# Reshaping an antibody against a G39P domain

The target was a replicative helicase inhibitor G39P N-terminal domain-containing protein from an unclassified Curtobacterium.

Target sequence: MDLDETAKLLTVIAAYDNRNVTRETVVVWQQALGHLSLNVAQQAVVLHFKESTEYLKPGHVHAASKRVQDAHDRAARIETQRQAALTPAEITLDRAAHEADVAKWVTYYREHAHER

Starting antibody Fv, with the heavy and light chains each numbered sequentially: VH: QVQLQQSGPELVKPGVSVKISCKASGYTSDDAEFYWVKQRPGQGLEWIGWIIPYFGLTKYNEKFKGKATLTADTSSSTASMQLSSLTSEDSAVYFCARFEIDGREYWGQGTSVTVSS VL: DIVLTQSPASLAVSLGQRATISCRASESVTNEEYNNMNWYQQKPGQPPKLLIYRTSTLESGIPARFSGSGSRTDFTLTINPVEADDVATYYCQQRYRGPYTFGSGTKLEIK

Backbone model:
Amino acid sequence: MDLDETAKLLTVIAAYDNRNVTRETVVVWQQALGHLSLNVAQQAVVLHFKESTEYLKPGHVHAASKRVQDAHDRAARIETQRQAALTPAEITLDRAAHEADVAKWVTYYREHAHER
Amino acid sequence: QVQLQQSGPELVKPGVSVKISCKASGYTSDDAEFYWVKQRPGQGLEWIGWIIPYFGLTKYNEKFKGKATLTADTSSSTASMQLSSLTSEDSAVYFCARFEIDGREYWGQGTSVTVSS
Amino acid sequence: DIVLTQSPASLAVSLGQRATISCRASESVTNEEYNNMNWYQQKPGQPPKLLIYRTSTLESGIPARFSGSGSRTDFTLTINPVEADDVATYYCQQRYRGPYTFGSGTKLEIK
């Protein structure tokens, strides 16, 4: 997170606990949490306030963000595994088999169209 | 200075919905919150919830979940609250407020909603 | 929900004297950093106006004759000296845990 993003994060925090946010606050928090993405940090803040009434400090965001990042990583692994279950070859072979069946059916129908 | 202008009074029938708007002007930031308060005639104040437009993030008083829906449009600096399935208990003045990152708090003029049978 | 009980419900004070308004919370609103009680003034036909946040910090533009104190469950707004412009209803609000409830209100009059 850069300074602008850190200020946005502190807006979320202030909505929960009514704290003052000064320029100095933004600088200190950016130094502590600058390595985190805003999306992960924001979710960590929400998670903290769902579970705790403790005054939120950068360390709480860091700890909660590990839980948020683990959940994101788990979801990403599940999606990767889902995509890997369908290989391009399986999709291609299934389609080719279907088209071959249709072609046999069309050929049969044409050959028998004149029978009375 | 931030100024908040709310939409005008509403006279509505029970069972319908109403949407109240709150437009911020002046030197506003895109990331400040809007929050909403209900005041029935001769009664105190009830906190409804807040929205942070940049994130689309909301928090509701459980009493108002299903009743109030908060939305915002950052391009117009406008927050809105929709009240659904209106009853006489919803007749009140509704205020929006804005908490700026510098600690200053600004209030709209209030919007009167009257639900008549 | 945290219930805030204000006393008295109404108060008449002579100009120049001290007014004291109490707010009691049903559970502590104090964390390690702050006593999370705000005070608002509301005049008829107007929105609430923030006076004091986090128990004792004056909002920008609010005269120093307003002050606040307290911790945990017991909080006080003091107006000293009372001036004619102070006729209004006063509300406490906790910001410790949502929903961010308001007190029942105290109406101040000049006698």

All structures and effects described here are predictions from a structural model, and none has been checked by experiment.

## 1. Heavy 99 and light 35

The first variant changed F to S at heavy position 99 and N to D at light position 35. Its predicted affinity was higher, and it replaced the starting design as the incumbent.

Heavy F99, in CDR-H3, had only grazed target A14, N18 and R19. The serine made no lasting contact, and light position 35 made none before or after. The gains appeared elsewhere: heavy D31 went from resting against target K8 to forming a salt bridge with it, and heavy I101 packed against target L10. Removing a bulky, little-used ring may have let the loops settle, although the light substitution could also have been responsible.

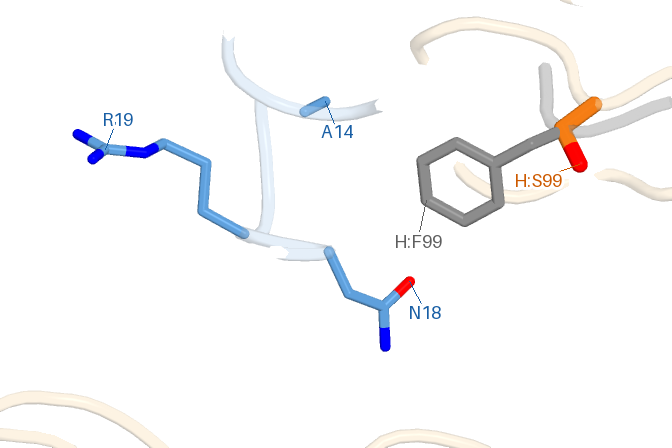
F to S at heavy position 99 near target A14, N18 and R19, with the old side chain gray, the new one orange and target residues blue. Dashes in these pictures mark polar contacts in a single prediction; the discussion ignores those that don't recur across predictions.

## 2. Light 32

Changing E to Y at light position 32 was predicted to be severely damaging, and the incumbent stayed.

Light E32, in CDR-L1, had packed against target Y55 and formed a salt bridge with target K57. The model could not place the variant reliably on the target. Tyrosine offers a ring for packing but no negative charge, so the likeliest reading was that pairing with K57 mattered more than extra surface.

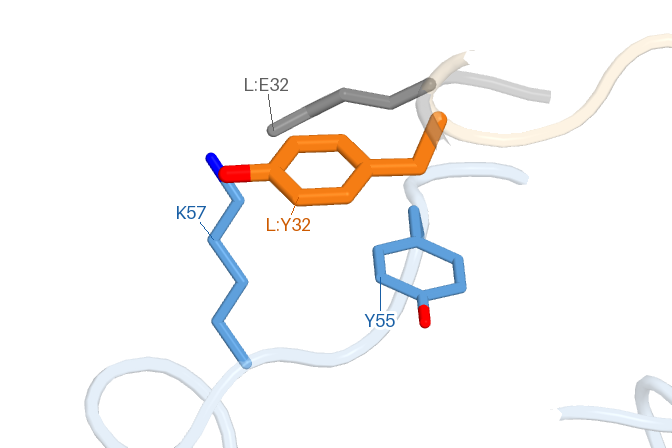
E to Y at light position 32, laid onto the earlier design's pose beside target Y55 and K57.

## 3. Heavy 55 and 99

This variant combined F to W at heavy position 55 with S to Q at heavy position 99. It was expected to be a much weaker binder and was set aside.

Heavy F55, in CDR-H2, had lain against target K8, V12, L38 and Q42. Tryptophan kept all but K8, while heavy Q99 merely brushed target N18. Nearby, heavy D31 lost its salt bridge to K8 and touched target T11 instead, and heavy E33 and I52 lost their packing on target A15 and T11, respectively.

New hydrogen bonds, from light E33 to target Y55 and from light R54 to the backbone of target R19, did not compensate. Either larger side chain could have disturbed the fit against the target helix.

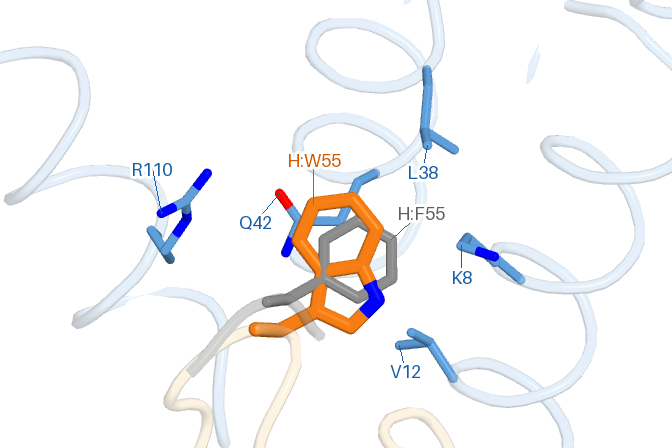
F to W at heavy position 55, with target K8, V12, L38, Q42 and R110.

## 4. Heavy 32

With A to V at heavy position 32, predicted affinity was far lower. The alanine was kept.

Heavy A32, in CDR-H1, had made only glancing contact with target T11, and the valine variant had no well-defined binding position. So faint a contact did not explain the loss. One possibility was that the branched side chain crowded the loop and displaced its neighbor, heavy D31.

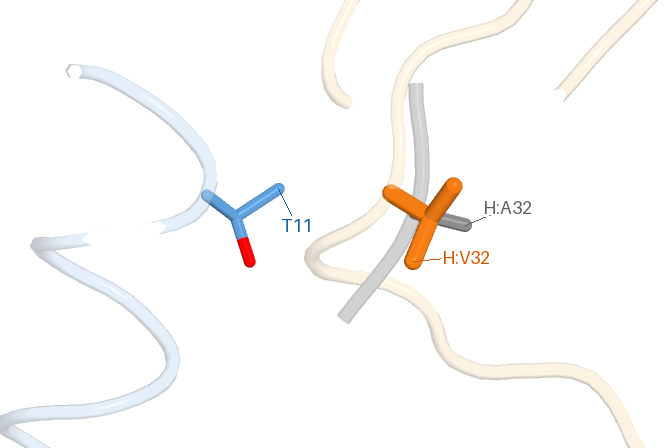
A to V at heavy position 32, laid onto the earlier design's pose near target T11.

## 5. Heavy 30 and 55

Next came D to T at heavy position 30 together with F to W at heavy position 55. The pair was predicted to be highly damaging, leaving the incumbent in place.

Heavy D30 had scarcely reached target K8, whereas heavy F55 had covered the patch around target V12 and L38. No dependable complex emerged for the variant. Tryptophan had now appeared in two poor variants, which suggested that it was too large for this patch, though it was accompanied by another substitution each time.

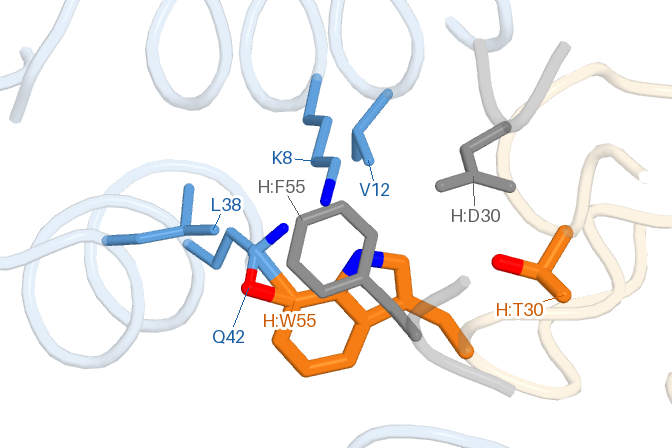
F to W at heavy position 55 and D to T at heavy position 30, with target K8, V12, L38 and Q42.

## 6. Heavy 54 and 56

Substituting Y to E at heavy position 54 and G to V at heavy position 56 gave a much lower predicted affinity. Neither was retained.

Heavy Y54 had packed against target K8 and L38, while heavy G56 had no persistent contact. How the variant would sit was uncertain. Glutamate might in principle pair with the lysine, but it is a poor partner for leucine. Glycine also allows backbone angles that valine resists, so the shape of CDR-H2 may have suffered too.

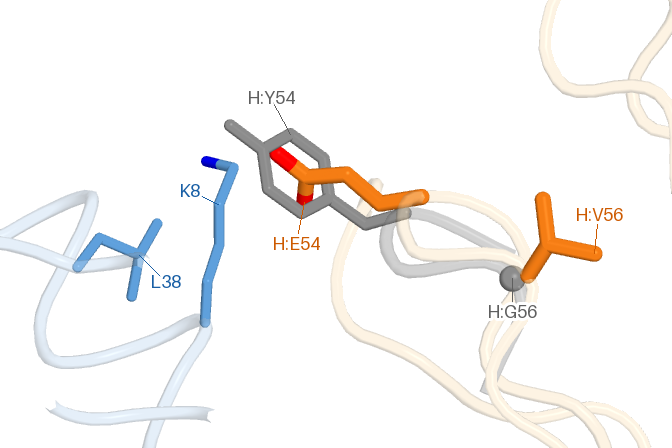
Y to E at heavy position 54 and G to V at heavy position 56, laid onto the earlier design's pose with target K8 and L38.

## 7. Heavy 30 and light 34

A variant carrying D to E at heavy position 30 and Y to R at light position 34 was expected to bind far more weakly, so the incumbent stood.

The heavy substitution preserved the charge of a residue at the fringe of target K8. The light one removed a ring that had packed against target R19 and Y55, and the model found no convincing placement for the result. A positive charge beside R19 was the more obvious suspect, although the two effects could not be separated.

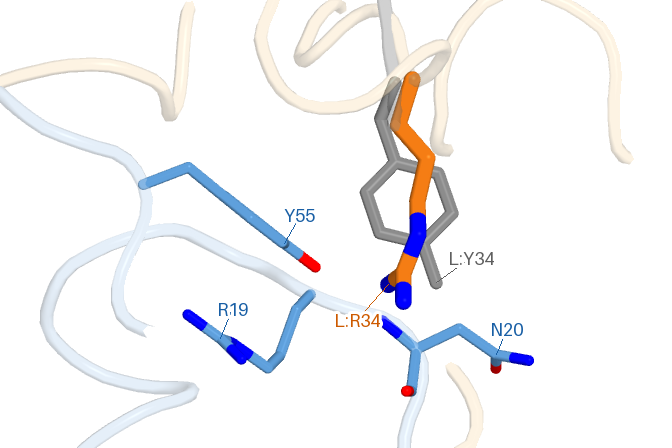
Y to R at light position 34, laid onto the earlier design's pose with target R19, N20 and Y55.

## 8. Heavy 31

On its own, D to H at heavy position 31 was predicted to be very damaging and was not adopted.

Heavy D31 had formed the salt bridge with target K8. With histidine there, the binding geometry could no longer be predicted with confidence. Histidine is bulkier and cannot offer lysine a negative charge, so this result pointed to the value of an acid facing K8.

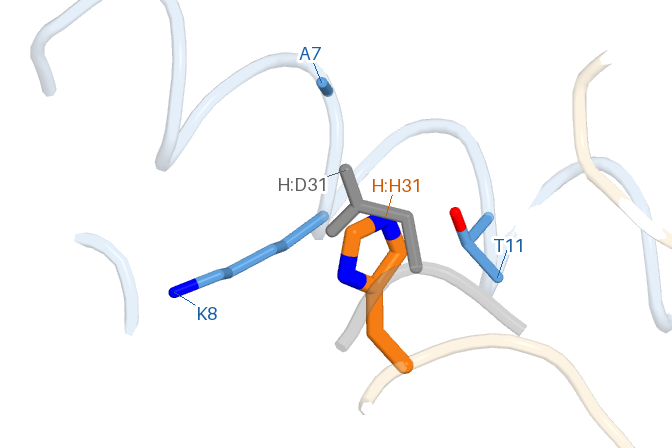
D to H at heavy position 31, with target A7, K8 and T11.

## 9. Heavy 54 and 56

Here Y to E at heavy position 54 was paired with G to K at heavy position 56. Predicted affinity fell far below that of the incumbent, which remained.

The variant gave up the ring that had rested on target K8 and L38, and its position on the target was unresolved. Lysine is more flexible than valine, yet it fared poorly in the same pairing. The shared loss of tyrosine, the shared loss of glycine, or both could have accounted for this.

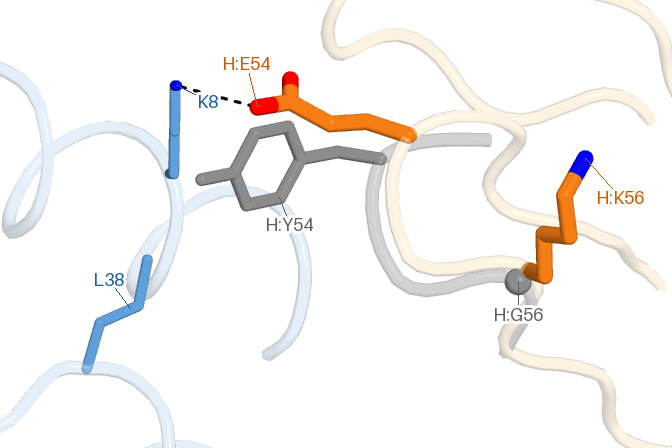
Y to E at heavy position 54 and G to K at heavy position 56, with target K8 and L38.

## 10. Heavy 57 and light 34

Changing L to I at heavy position 57 and Y to L at light position 34 produced what was expected to be a much weaker binder. Both substitutions were dropped.

Heavy L57 had fitted against target V12 and V46, and light Y34 against target R19 and Y55. The variant yielded no trustworthy pose. Both replacements were hydrophobic, so shape may have been the issue: isoleucine branches closer to the backbone, and leucine lacks tyrosine's flat face and hydroxyl. Charge repulsion could not explain both replacements of light Y34, but loss of the tyrosine could.

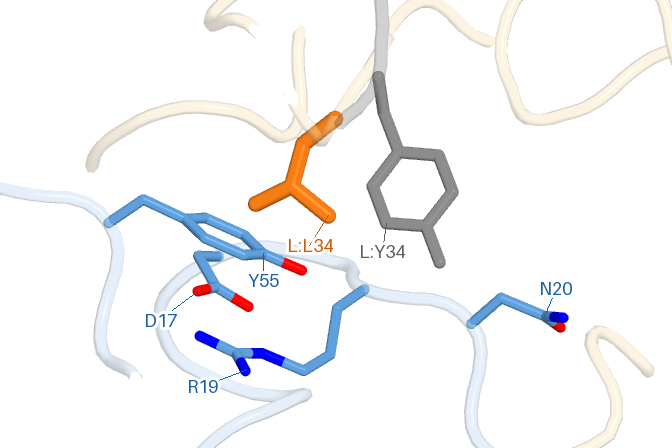
Y to L at light position 34, laid onto the earlier design's pose with target D17, R19, N20 and Y55.

## 11. Heavy 54 and light 95

The combination of Y to R at heavy position 54 and R to N at light position 95 was predicted to be strongly damaging. The incumbent was unchanged.

Heavy Y54 had covered target K8 and L38, and light R95, in CDR-L3, had lain against target N18. The model did not settle on a complex for the variant. Arginine at heavy 54 replaced the aromatic ring with a positive charge near K8, and the shorter asparagine may not have reached N18. Either could have been costly.

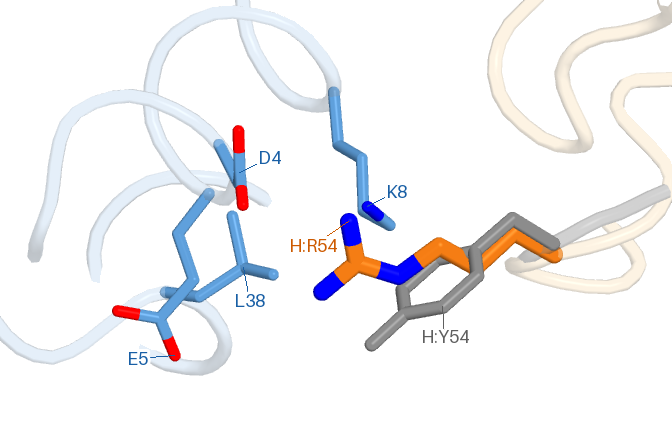
Y to R at heavy position 54, laid onto the earlier design's pose with target D4, E5, K8 and L38.

## 12. Heavy 54

Predicted affinity was far lower when Y to L at heavy position 54 was the only substitution, and the tyrosine stayed.

Leucine might have seemed a reasonable partner for target L38 and the hydrocarbon stem of target K8, yet this variant also lacked a reliable binding mode. It showed that replacing heavy Y54 was enough to spoil the prediction. Taken with the glutamate and arginine variants, it suggested that the site depended on tyrosine's broad ring or its reach, beyond simple hydrophobicity.

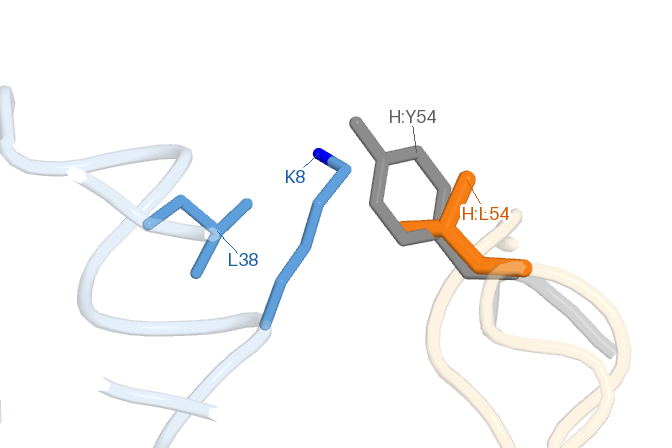
Y to L at heavy position 54, laid onto the earlier design's pose with target K8 and L38.

## 13. Heavy 55 and 57

This variant changed F to S at heavy position 55 and L to H at heavy position 57. It was expected to be a far weaker binder and went no further.

Together, heavy F55 and L57 had covered target V12, with the former extending to K8, L38 and Q42 and the latter to V46. The variant could not be positioned with any certainty. A small polar residue and a polar ring were probably poor cover for this largely hydrophobic surface.

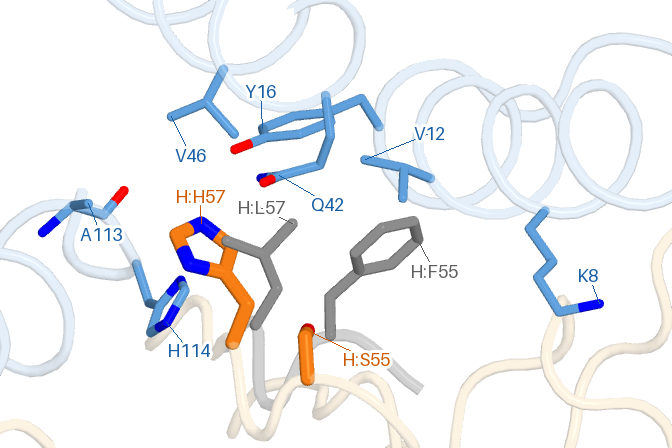
F to S at heavy position 55 and L to H at heavy position 57, laid onto the earlier design's pose with target K8, V12, Y16, Q42 and V46.

## 14. Heavy 55 and 56

With F to V at heavy position 55 and G to N at heavy position 56, predicted affinity was much lower, and the incumbent held.

Valine kept the hydrophobic character of heavy F55 but was probably too short to span target K8, V12, L38 and Q42. Asparagine replaced a glycine with no stable contact, and no clear binding arrangement emerged. Larger, smaller and polar replacements for F55 had all fared badly, consistent with a close fit for phenylalanine, though none was tested alone.

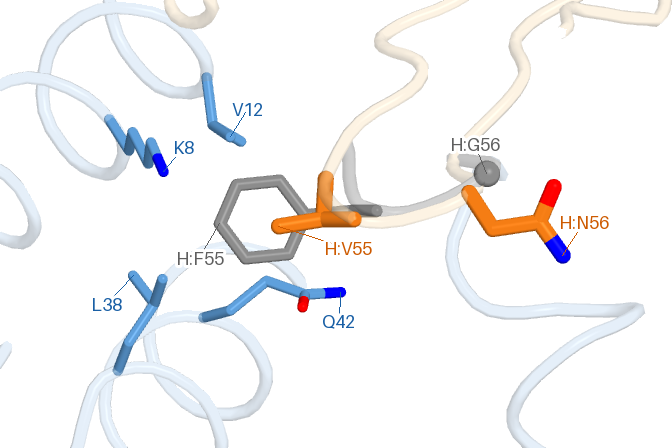
F to V at heavy position 55 and G to N at heavy position 56, with target K8, V12, L38 and Q42.

## 15. Heavy 102 and light 30

Changing D to E at heavy position 102 and T to S at light position 30 was predicted to be advantageous. This variant became the incumbent.

Heavy D102, in CDR-H3, had only skimmed target V21. Glutamate, longer by one methylene, packed against target T22 and formed a hydrogen bond to the backbone of target R23. Light position 30 made no sustained contact in either form, but light N36 gained hydrogen bonds to target N18 and the backbone of target D17. Heavy I101 lost its contact with target L10.

The added reach of glutamate offered a plausible explanation, but the serine may also have helped by adjusting CDR-L1.

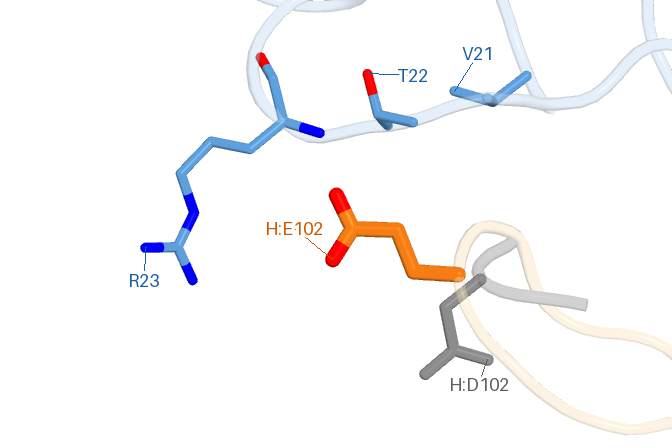
D to E at heavy position 102, with target V21, T22 and R23.

## 16. Heavy 33

E to L at heavy position 33 gave a higher predicted affinity, and the variant took over as the incumbent.

Heavy E33 had packed against target A15, and leucine did the same. Elsewhere, light R97 gained packing on target T53, while heavy D31 lost a contact with target A7. The benefit probably came from better-matched chemistry. Alanine's methyl group offers nothing to offset the cost of taking a carboxylate out of water, whereas leucine is readily buried against it.

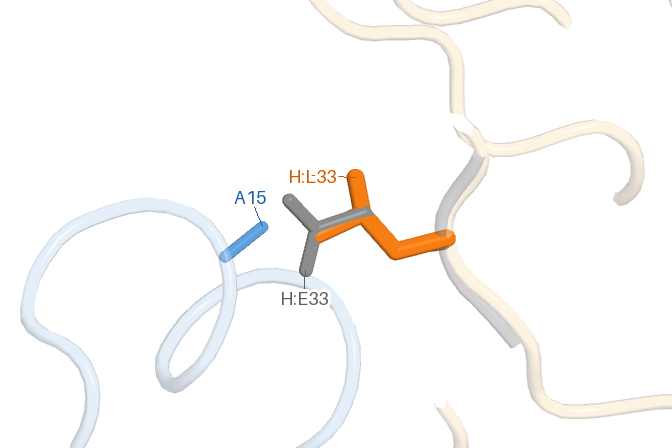
E to L at heavy position 33, with target A15.

## The final design

The best design overall was the one from variant 16. It carried heavy L33, S99 and E102 and light S30 and D35. It was expected to be a much stronger binder than the starting antibody, and its interface was predicted with confidence.

Final sequence: VH: QVQLQQSGPELVKPGVSVKISCKASGYTSDDALFYWVKQRPGQGLEWIGWIIPYFGLTKYNEKFKGKATLTADTSSSTASMQLSSLTSEDSAVYFCARSEIEGREYWGQGTSVTVSS VL: DIVLTQSPASLAVSLGQRATISCRASESVSNEEYDNMNWYQQKPGQPPKLLIYRTSTLESGIPARFSGSGSRTDFTLTINPVEADDVATYYCQQRYRGPYTFGSGTKLEIK

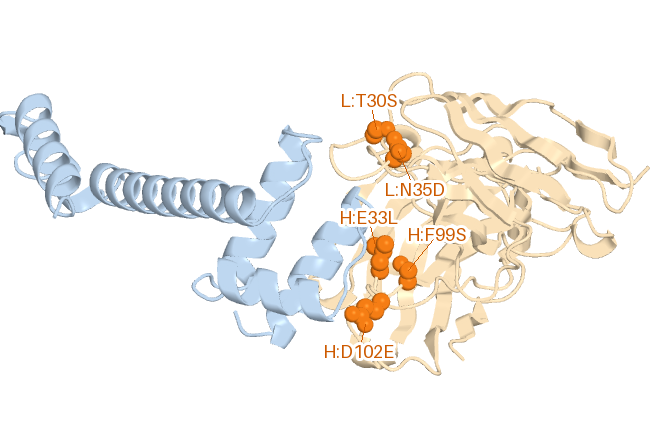
The whole final complex, with the target pale blue, the antibody pale orange and the side chains that differ from the start as orange spheres.

## What this target wants from a binder

The predictions favored hydrophobic side chains of the right shape over the helical surface around target V12, A15, L38 and V46. Heavy L33, W50, I52, Y54, F55 and L57 supplied that cover. Single substitutions supported tyrosine at heavy 54 and leucine over glutamate at heavy 33, while the case for heavy F55 and L57 rested on paired changes.

They also favored acids facing the target's lysines, with heavy D31 at K8 and light E32 at K57. A longer acid at heavy 102 reached target T22 and the backbone of R23, and a small residue at heavy 99 appeared suitable, though neither was isolated.

Along target D17 to N20, the modelled light chain offered tyrosine packing from Y34 and polar contacts from N36, N38 and R54. Light R95 and Y100 formed hydrogen bonds to the backbone of target A15 and Y16, and light Y96 and R97 met target T53. Most of these residues were never varied, so their importance was inferred from contacts.

The predictions argued against removing either salt bridge, enlarging heavy A32 to valine, or replacing the rings at heavy 54, heavy 55 and light 34. Heavy G56 also seemed best left alone, although it was only ever changed alongside an aromatic neighbor.